# Substitutions in a minibinder against a carboxymuconolactone decarboxylase-like protein

The target was a carboxymuconolactone decarboxylase-like domain-containing protein from Actinomycetota, and the sequence used may represent a single domain.

Target sequence: MQSERYQAGAAKFEEVYPRKASEEPEEFERMAMENLFSDYWSREGLSTRDRRLLILGIVAAQGNDAILKLQFSAGIAKGDLNESDLTEIPIFVSQYAGFPLSVVANTAARKVRDGLSD

Starting minibinder, 92 residues: GDPRARRLIEELLRAPRELLGALDDPEAFPAKLQATSDAFNEAANYLFDNYTLKELHSQDPDSEIPNYFGVVLVALEFMAPDRLEYERRRLQ

Computed backbone of the complex, before any changes:
Amino acid sequence: MQSERYQAGAAKFEEVYPRKASEEPEEFERMAMENLFSDYWSREGLSTRDRRLLILGIVAAQGNDAILKLQFSAGIAKGDLNESDLTEIPIFVSQYAGFPLSVVANTAARKVRDGLSD
Amino acid sequence: GDPRARRLIEELLRAPRELLGALDDPEAFPAKLQATSDAFNEAANYLFDNYTLKELHSQDPDSEIPNYFGVVLVALEFMAPDRLEYERRRLQ
Repeated sequence: MQSERYQAGAAKFEEVYPRKASEEPEEFERMAMENLFSDYWSREGLSTRDRRLLILGIVAAQGNDAILKLQFSAGIAKGDLNESDLTEIPIFVSQYAGFPLSVVANTAARKVRDGLSD
Repeated sequence: GDPRARRLIEELLRAPRELLGALDDPEAFPAKLQATSDAFNEAANYLFDNYTLKELHSQDPDSEIPNYFGVVLVALEFMAPDRLEYERRRLQ
């Protein structure tokens, strides 16, 4: 049986991402559940959507297409993003991250959008 | 199965363990952080390039692919730089 902190973090993790937390976690997985998810993601002031949008803005500025695809796909699967967000988010990001990085974000969003028609 | 996916996920499980072991070693930490980031990006991109979203999000208990995707999801959240720096400072 995992700790109460782990169980609380796991419940939050499953709200944010379309997977259950591990029943046999590695140390880094345990740390994520017991600290990041049980504390920071579980604070009351921002919704899951708010936090995902913050992450998307930061990651778009970093240009990491893998993380962008992951966050877009998770948001769609969990319902805190919708298909319109896949269009609108890269458009808005273009005005703050600049055009080359906005192309990275739009490409990631397109990959996820195209996967929805399967 | 997919032996390449398995290899990539095994590396993604190993790299954060080594990074945690280097939290108090400023000479090793930057390289271990980079290795972990590389392992994450390679595994994540491979899965997105080779599997559909339905496969990645599947609840099928007999499929290994959703479990591999789960490792990527946790590793993403572990890569937050402020979190790792907090852990490194706490150990000093």

The site was mostly helical. It combined nonpolar target residues, including F13, F28, M31, L36, F37, I67 and L70, with charged ones such as K69 and K111. A target loop contributed Y17, P18, R19 and K20.

All structures described here were computed, and every gain, loss or neutral effect is likewise an estimate rather than a measurement. Each candidate was made from and compared with the current lead, initially the starting design.

## F78V

F78V, in binder helix 4, came out behind in the prediction. The phenylalanine had rested against target F28 and M31, whereas the valine candidate could not be placed reliably on the target. A short, branched side chain probably could not cover this nonpolar patch as the ring had.

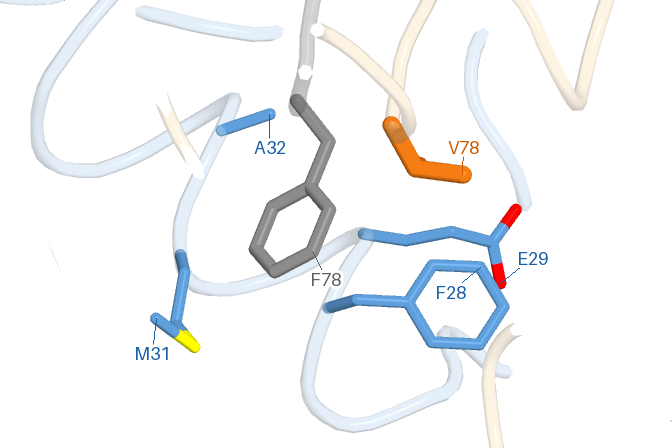
Binder substitution F78V, with the old side chain in gray, the new one in orange, and target F28, E29, M31 and A32 in blue. Only one of the repeated predictions is pictured each time, with dashes for its possible hydrogen bonds; some don't hold up in repeat predictions, and the text doesn't count them.

## F48S

The modelled interaction got weaker with F48S in helix 2. Binder F48 had lain across target K69, L70 and S73, and with serine the binding arrangement was uncertain. Loss of a broad hydrophobic surface was the likely cause.

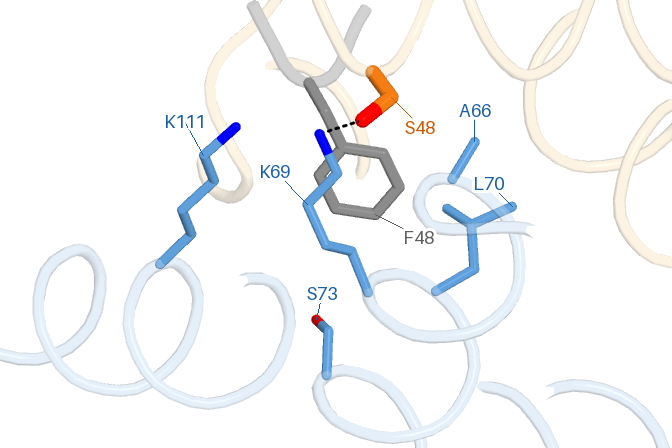
Binder F48S near target A66, K69, L70, S73 and K111.

## E77I

E77I, in helix 4, left predicted binding about the same and was not kept. The glutamate had hydrogen-bonded to target Y17 and pressed against Y17, L36 and F37. Isoleucine met target A32 instead, while binder M79 gained contact with target I67. The new nonpolar contacts may have offset those lost.

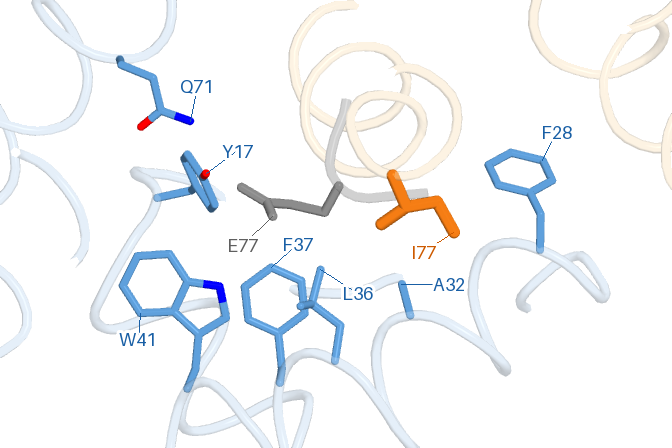
Binder E77I among target Y17, F28, A32, L36 and F37.

## L20Y

L20Y, in helix 1, was expected neither to help nor to hurt, and leucine stayed. It had touched target E27, F28 and M31, of which tyrosine retained only F28. The wider contact of leucine therefore seemed dispensable.

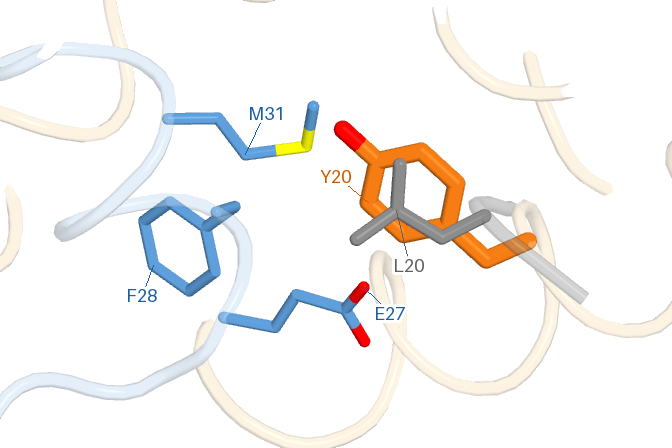
Binder L20Y beside target E27, F28 and M31.

## H57Q

The prediction put H57Q, in helix 3, about level with the current lead, so it was not adopted. Histidine had contacted target P18, S73 and A77, while glutamine reached only P18. Binder E87 also lost contact with target M31. A polar side chain of similar size appeared to be an adequate replacement.

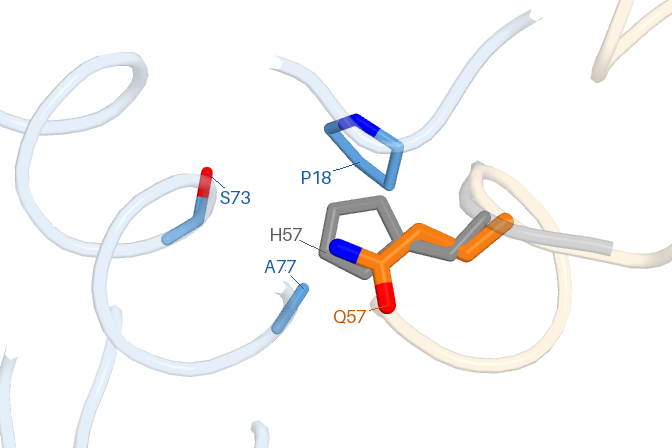
Binder H57Q with target P18, S73 and A77.

## P66K

P66K, in helix 4, made little difference to the modelled interaction and was set aside. Proline had leaned on target R19 and formed a backbone hydrogen bond to it. Lysine only grazed that arginine, and the hydrogen bond from binder N67 to it disappeared. These contacts either mattered little or were offset by something the contact changes did not reveal.

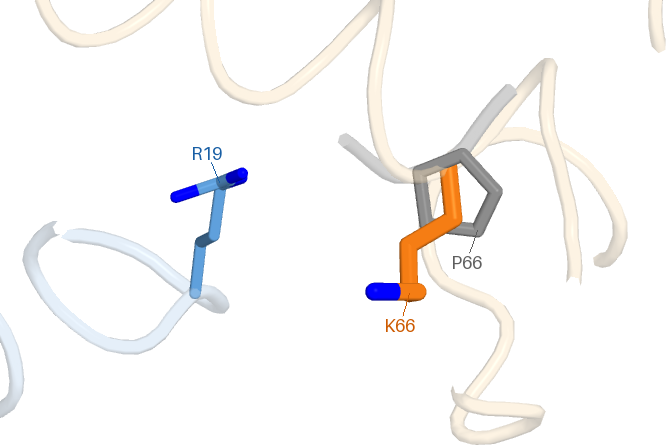
Binder P66K next to target R19.

## L73I

L73I, in helix 4, was predicted to boost binding, and this candidate became the current lead. Both side chains nestled among target F13, Y17, R19 and L70, and elsewhere binder F48 lost contact with target S73. The contacts did not explain the gain, although the different branching of isoleucine may have suited the pocket.

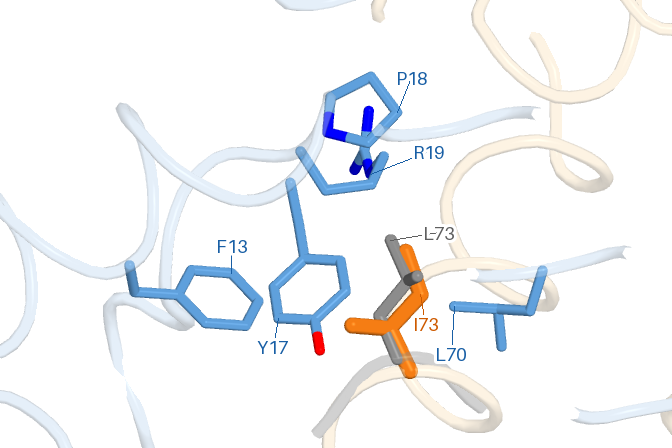
Binder L73I among target F13, Y17, P18, R19 and L70.

## P66G

P66G came out far ahead in the prediction and joined L73I in the current lead. Proline had made a backbone hydrogen bond to target R19, which glycine scarcely reached in this model. Elsewhere, binder Q59 gained a hydrogen bond to the backbone of target P18, binder N45 met target A66, and binder L53 left target S73.

Since lysine had been neutral here, removing proline was probably not enough in itself. The small size or backbone freedom of glycine may have let the binder settle better against the target loop.

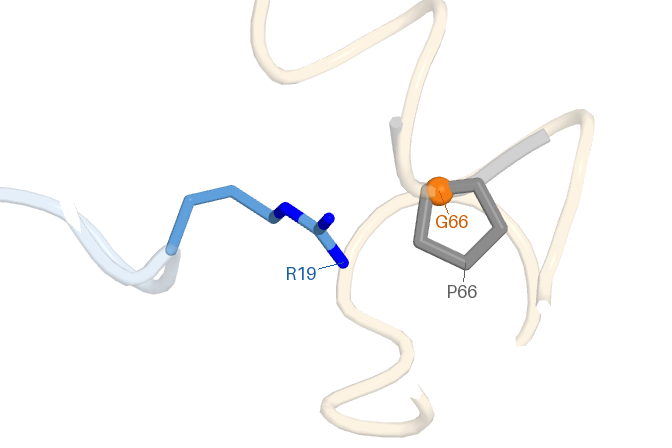
Binder P66G next to target R19.

## A44M

With A44M in helix 2, the modelled interaction got much weaker. Alanine had only brushed target A66, whereas methionine pressed on A66 and L70. Binder F69 gained contact with target L70, as did binder V74 with target M33. However, binder F40 lost target L70 and binder N45 lost target A66, suggesting that the longer side chain crowded out its neighbours.

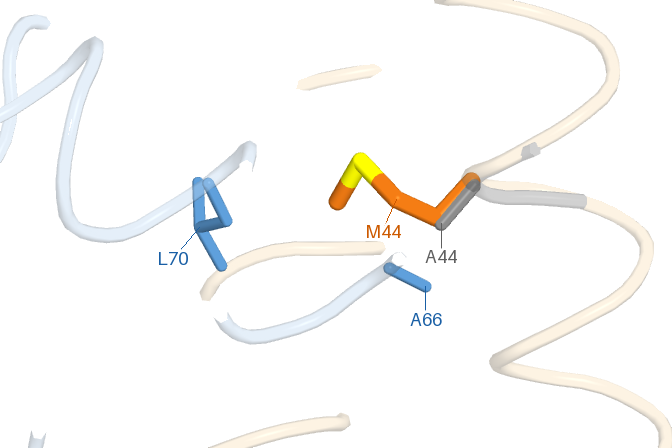
Binder A44M facing target A66 and L70.

## F48T

F48T was predicted to diminish binding sharply. Phenylalanine had covered target K69 and L70 and made a backbone hydrogen bond to K111. Threonine retained only K69, to which it also hydrogen-bonded.

Binder D49 gained a salt bridge with target K69 and binder V74 met target M33, while binder N45 and T52 lost target A66 and D118, respectively. Together with the serine result, this suggested that new polar contacts could not replace a large hydrophobic ring.

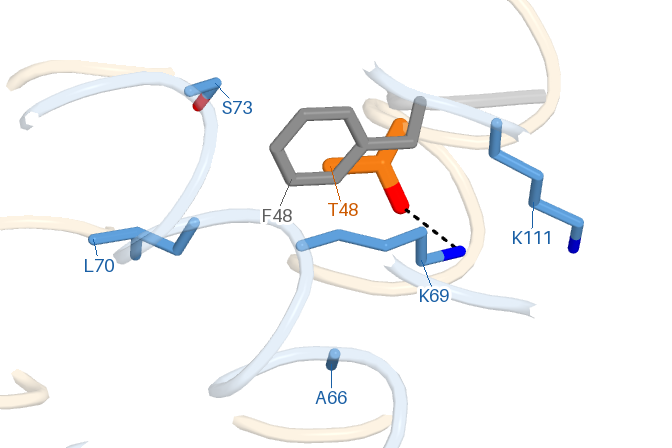
Binder F48T near target A66, K69, L70, S73 and K111.

## H57F

H57F fell behind the current lead in the prediction. Phenylalanine preserved the contacts of histidine with target P18 and S73 and added A77, so lost packing did not explain the result. Given that glutamine had been tolerated, this position may have preferred some polarity.

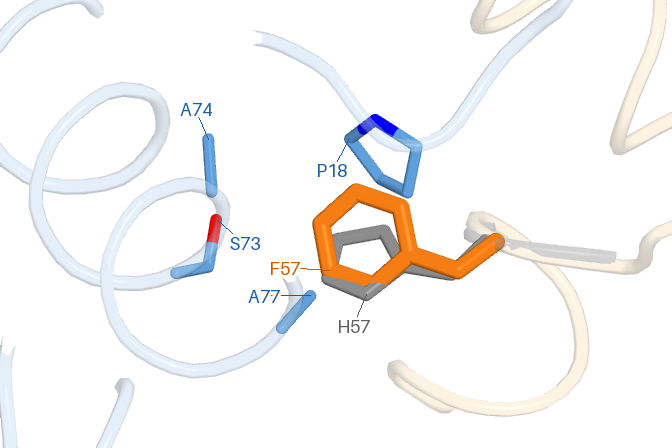
Binder H57F with target P18, S73, A74 and A77.

## I73F

I73F was expected to hurt binding. Isoleucine had sat against target F13, Y17 and L70. The ring kept Y17 and L70 but exchanged F13 for target P18 and A74. Binder F69 and V72 also met target L70, and binder L53 reached target V112. Despite the added contacts, the pocket seemed to fit an aliphatic side chain better than a bulky ring.

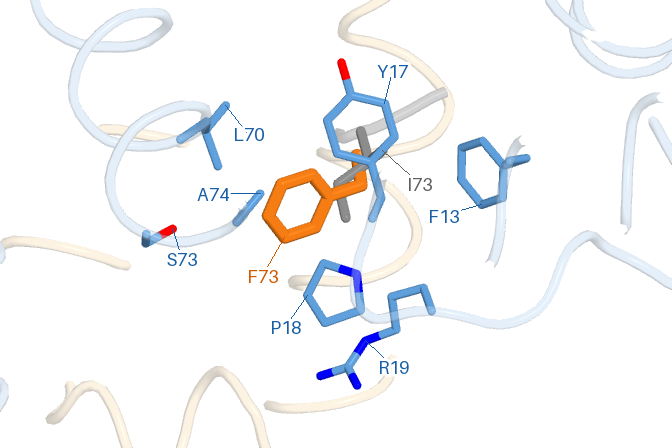
Binder I73F among target F13, Y17, P18, L70 and A74.

## G70N

Predicted binding held roughly steady with G70N in helix 4, and glycine was retained. Whereas glycine had hardly met target R19, asparagine lay against it and hydrogen-bonded to the backbone of target K20. Binder L53 and R83 gained target S73 and N35, respectively, and binder N45 lost target A66. The new hydrogen bond may only have repaid the cost of removing water from the polar groups.

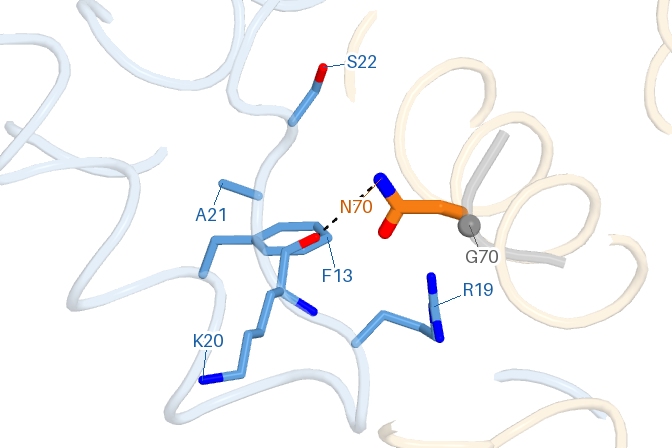
Binder G70N beside target F13, R19, K20, A21 and S22.

## H57R

H57R came out far behind in the prediction. Histidine had touched target P18 and S73, while arginine touched P18 and A77. Glutamine had also lost S73 without penalty, so the length or positive charge of arginine was the more plausible cause.

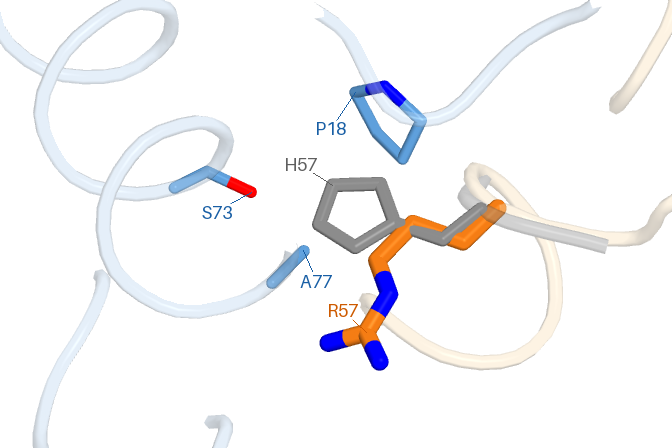
Binder H57R with target P18, S73 and A77.

## D82A

The modelled interaction got much stronger with D82A in helix 4, which was carried forward alongside L73I and P66G. Aspartate had made no consistent target contact, and alanine only skimmed target M31. Binder P81 now met target L36, binder R17 met target F28, and binder L53 met target S73. Binder L20 and N45 lost target M31 and A66, respectively.

Direct contact seemed too slight to explain so large a gain. Removing a charge near a nonpolar surface may have helped, as may the greater helix propensity of alanine.

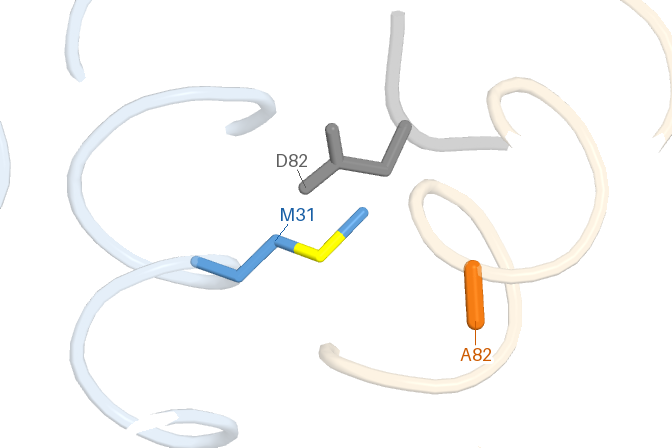
Binder D82A near target M31, with the old binder superimposed on the new pose.

## E77F

E77F was expected to hurt binding considerably. Phenylalanine kept the packing of glutamate against target Y17, L36 and F37 and added F13, but lost the hydrogen bond to Y17. Binder V74 lost target F13, binder R17 lost target F28 and binder L53 lost target S73, while binder N45 regained target A66.

Isoleucine had given up the same hydrogen bond without penalty, albeit in the starting design. Crowding by the rigid ring was therefore a likelier explanation than the missing bond alone.

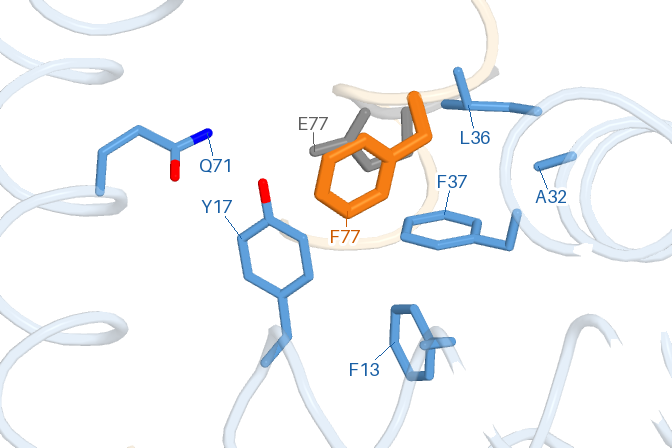
Binder E77F among target F13, Y17, A32, L36, F37 and Q71.

## L20Y revisited

Made on the current lead, L20Y again left predicted binding essentially unchanged and was not kept. Both side chains contacted target E27 and F28. Binder P16 and R17 shifted from target F28 to E26, with P16 also reaching target E29, and binder F40 lost target A66. Helix 1 seemed able to accommodate the larger residue without benefiting from it.

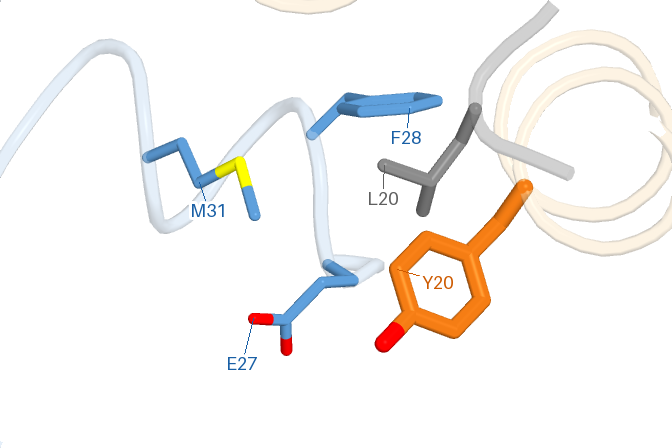
Binder L20Y beside target E27, F28 and M31.

## Q59D

Q59D, in a binder loop, came out about even in the prediction, and glutamine stayed. Its hydrogen bond to the backbone of target P18 vanished with aspartate, which found no lasting partner on the target. That bond had appeared with P66G, but this result suggested it was not the main source of that gain.

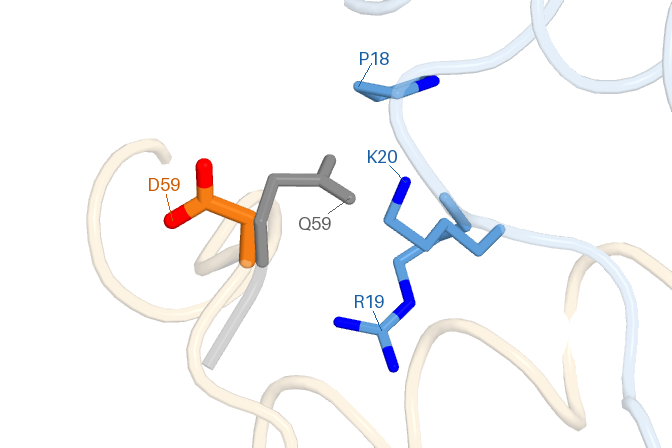
Binder Q59D near target P18, R19 and K20.

## The design with P66G, L73I and D82A

The best design overall carried P66G, L73I and D82A. It came out far ahead of the start in the prediction, and its interface was modelled with confidence. In this model, binder G66 did form a backbone hydrogen bond to target R19.

Final sequence: GDPRARRLIEELLRAPRELLGALDDPEAFPAKLQATSDAFNEAANYLFDNYTLKELHSQDPDSEIGNYFGVVIVALEFMAPARLEYERRRLQ

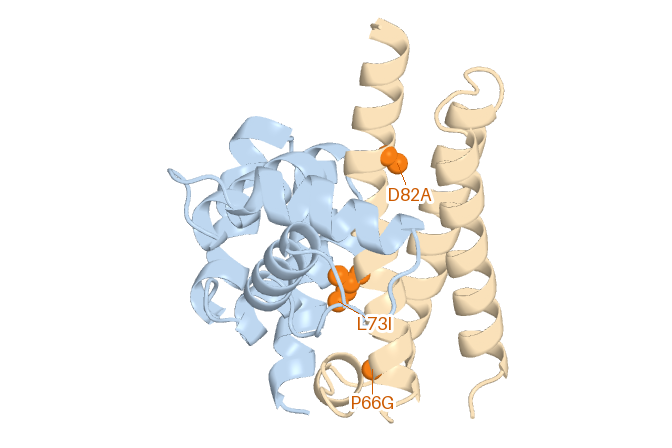
The whole final complex, with the target in pale blue, the binder in pale orange and the side chains that differ from the start as orange spheres.

## What the predictions favored

The predictions favored a hydrophobic interface built mainly from binder helices 2 and 4. Phenylalanine was preferred over smaller residues at binder position 48, against target K69 and L70, and at position 78, against target F28 and M31. At binder position 73, isoleucine suited the pocket of target F13, Y17, R19 and L70 better than leucine or phenylalanine. Binder F40, V74 and L76 added packing, and binder R17 and D49 formed salt bridges with target E26 and K111, though none of these was varied.

Other binder positions did best with small residues: glycine at 66 and alanine at 44 and 82. Position 57 accepted a moderately sized polar residue, histidine or glutamine, and position 77 accepted glutamate or isoleucine. Positions 20, 59 and 70 tolerated the substitutions tried.

The predictions argued against small polar residues at binder position 48, valine at 78, methionine at 44, arginine at 57, aspartate at 82, and phenylalanine at 57, 73 or 77. Added bulk often created contacts while weakening the modelled interaction, and the largest predicted gains came from making side chains smaller.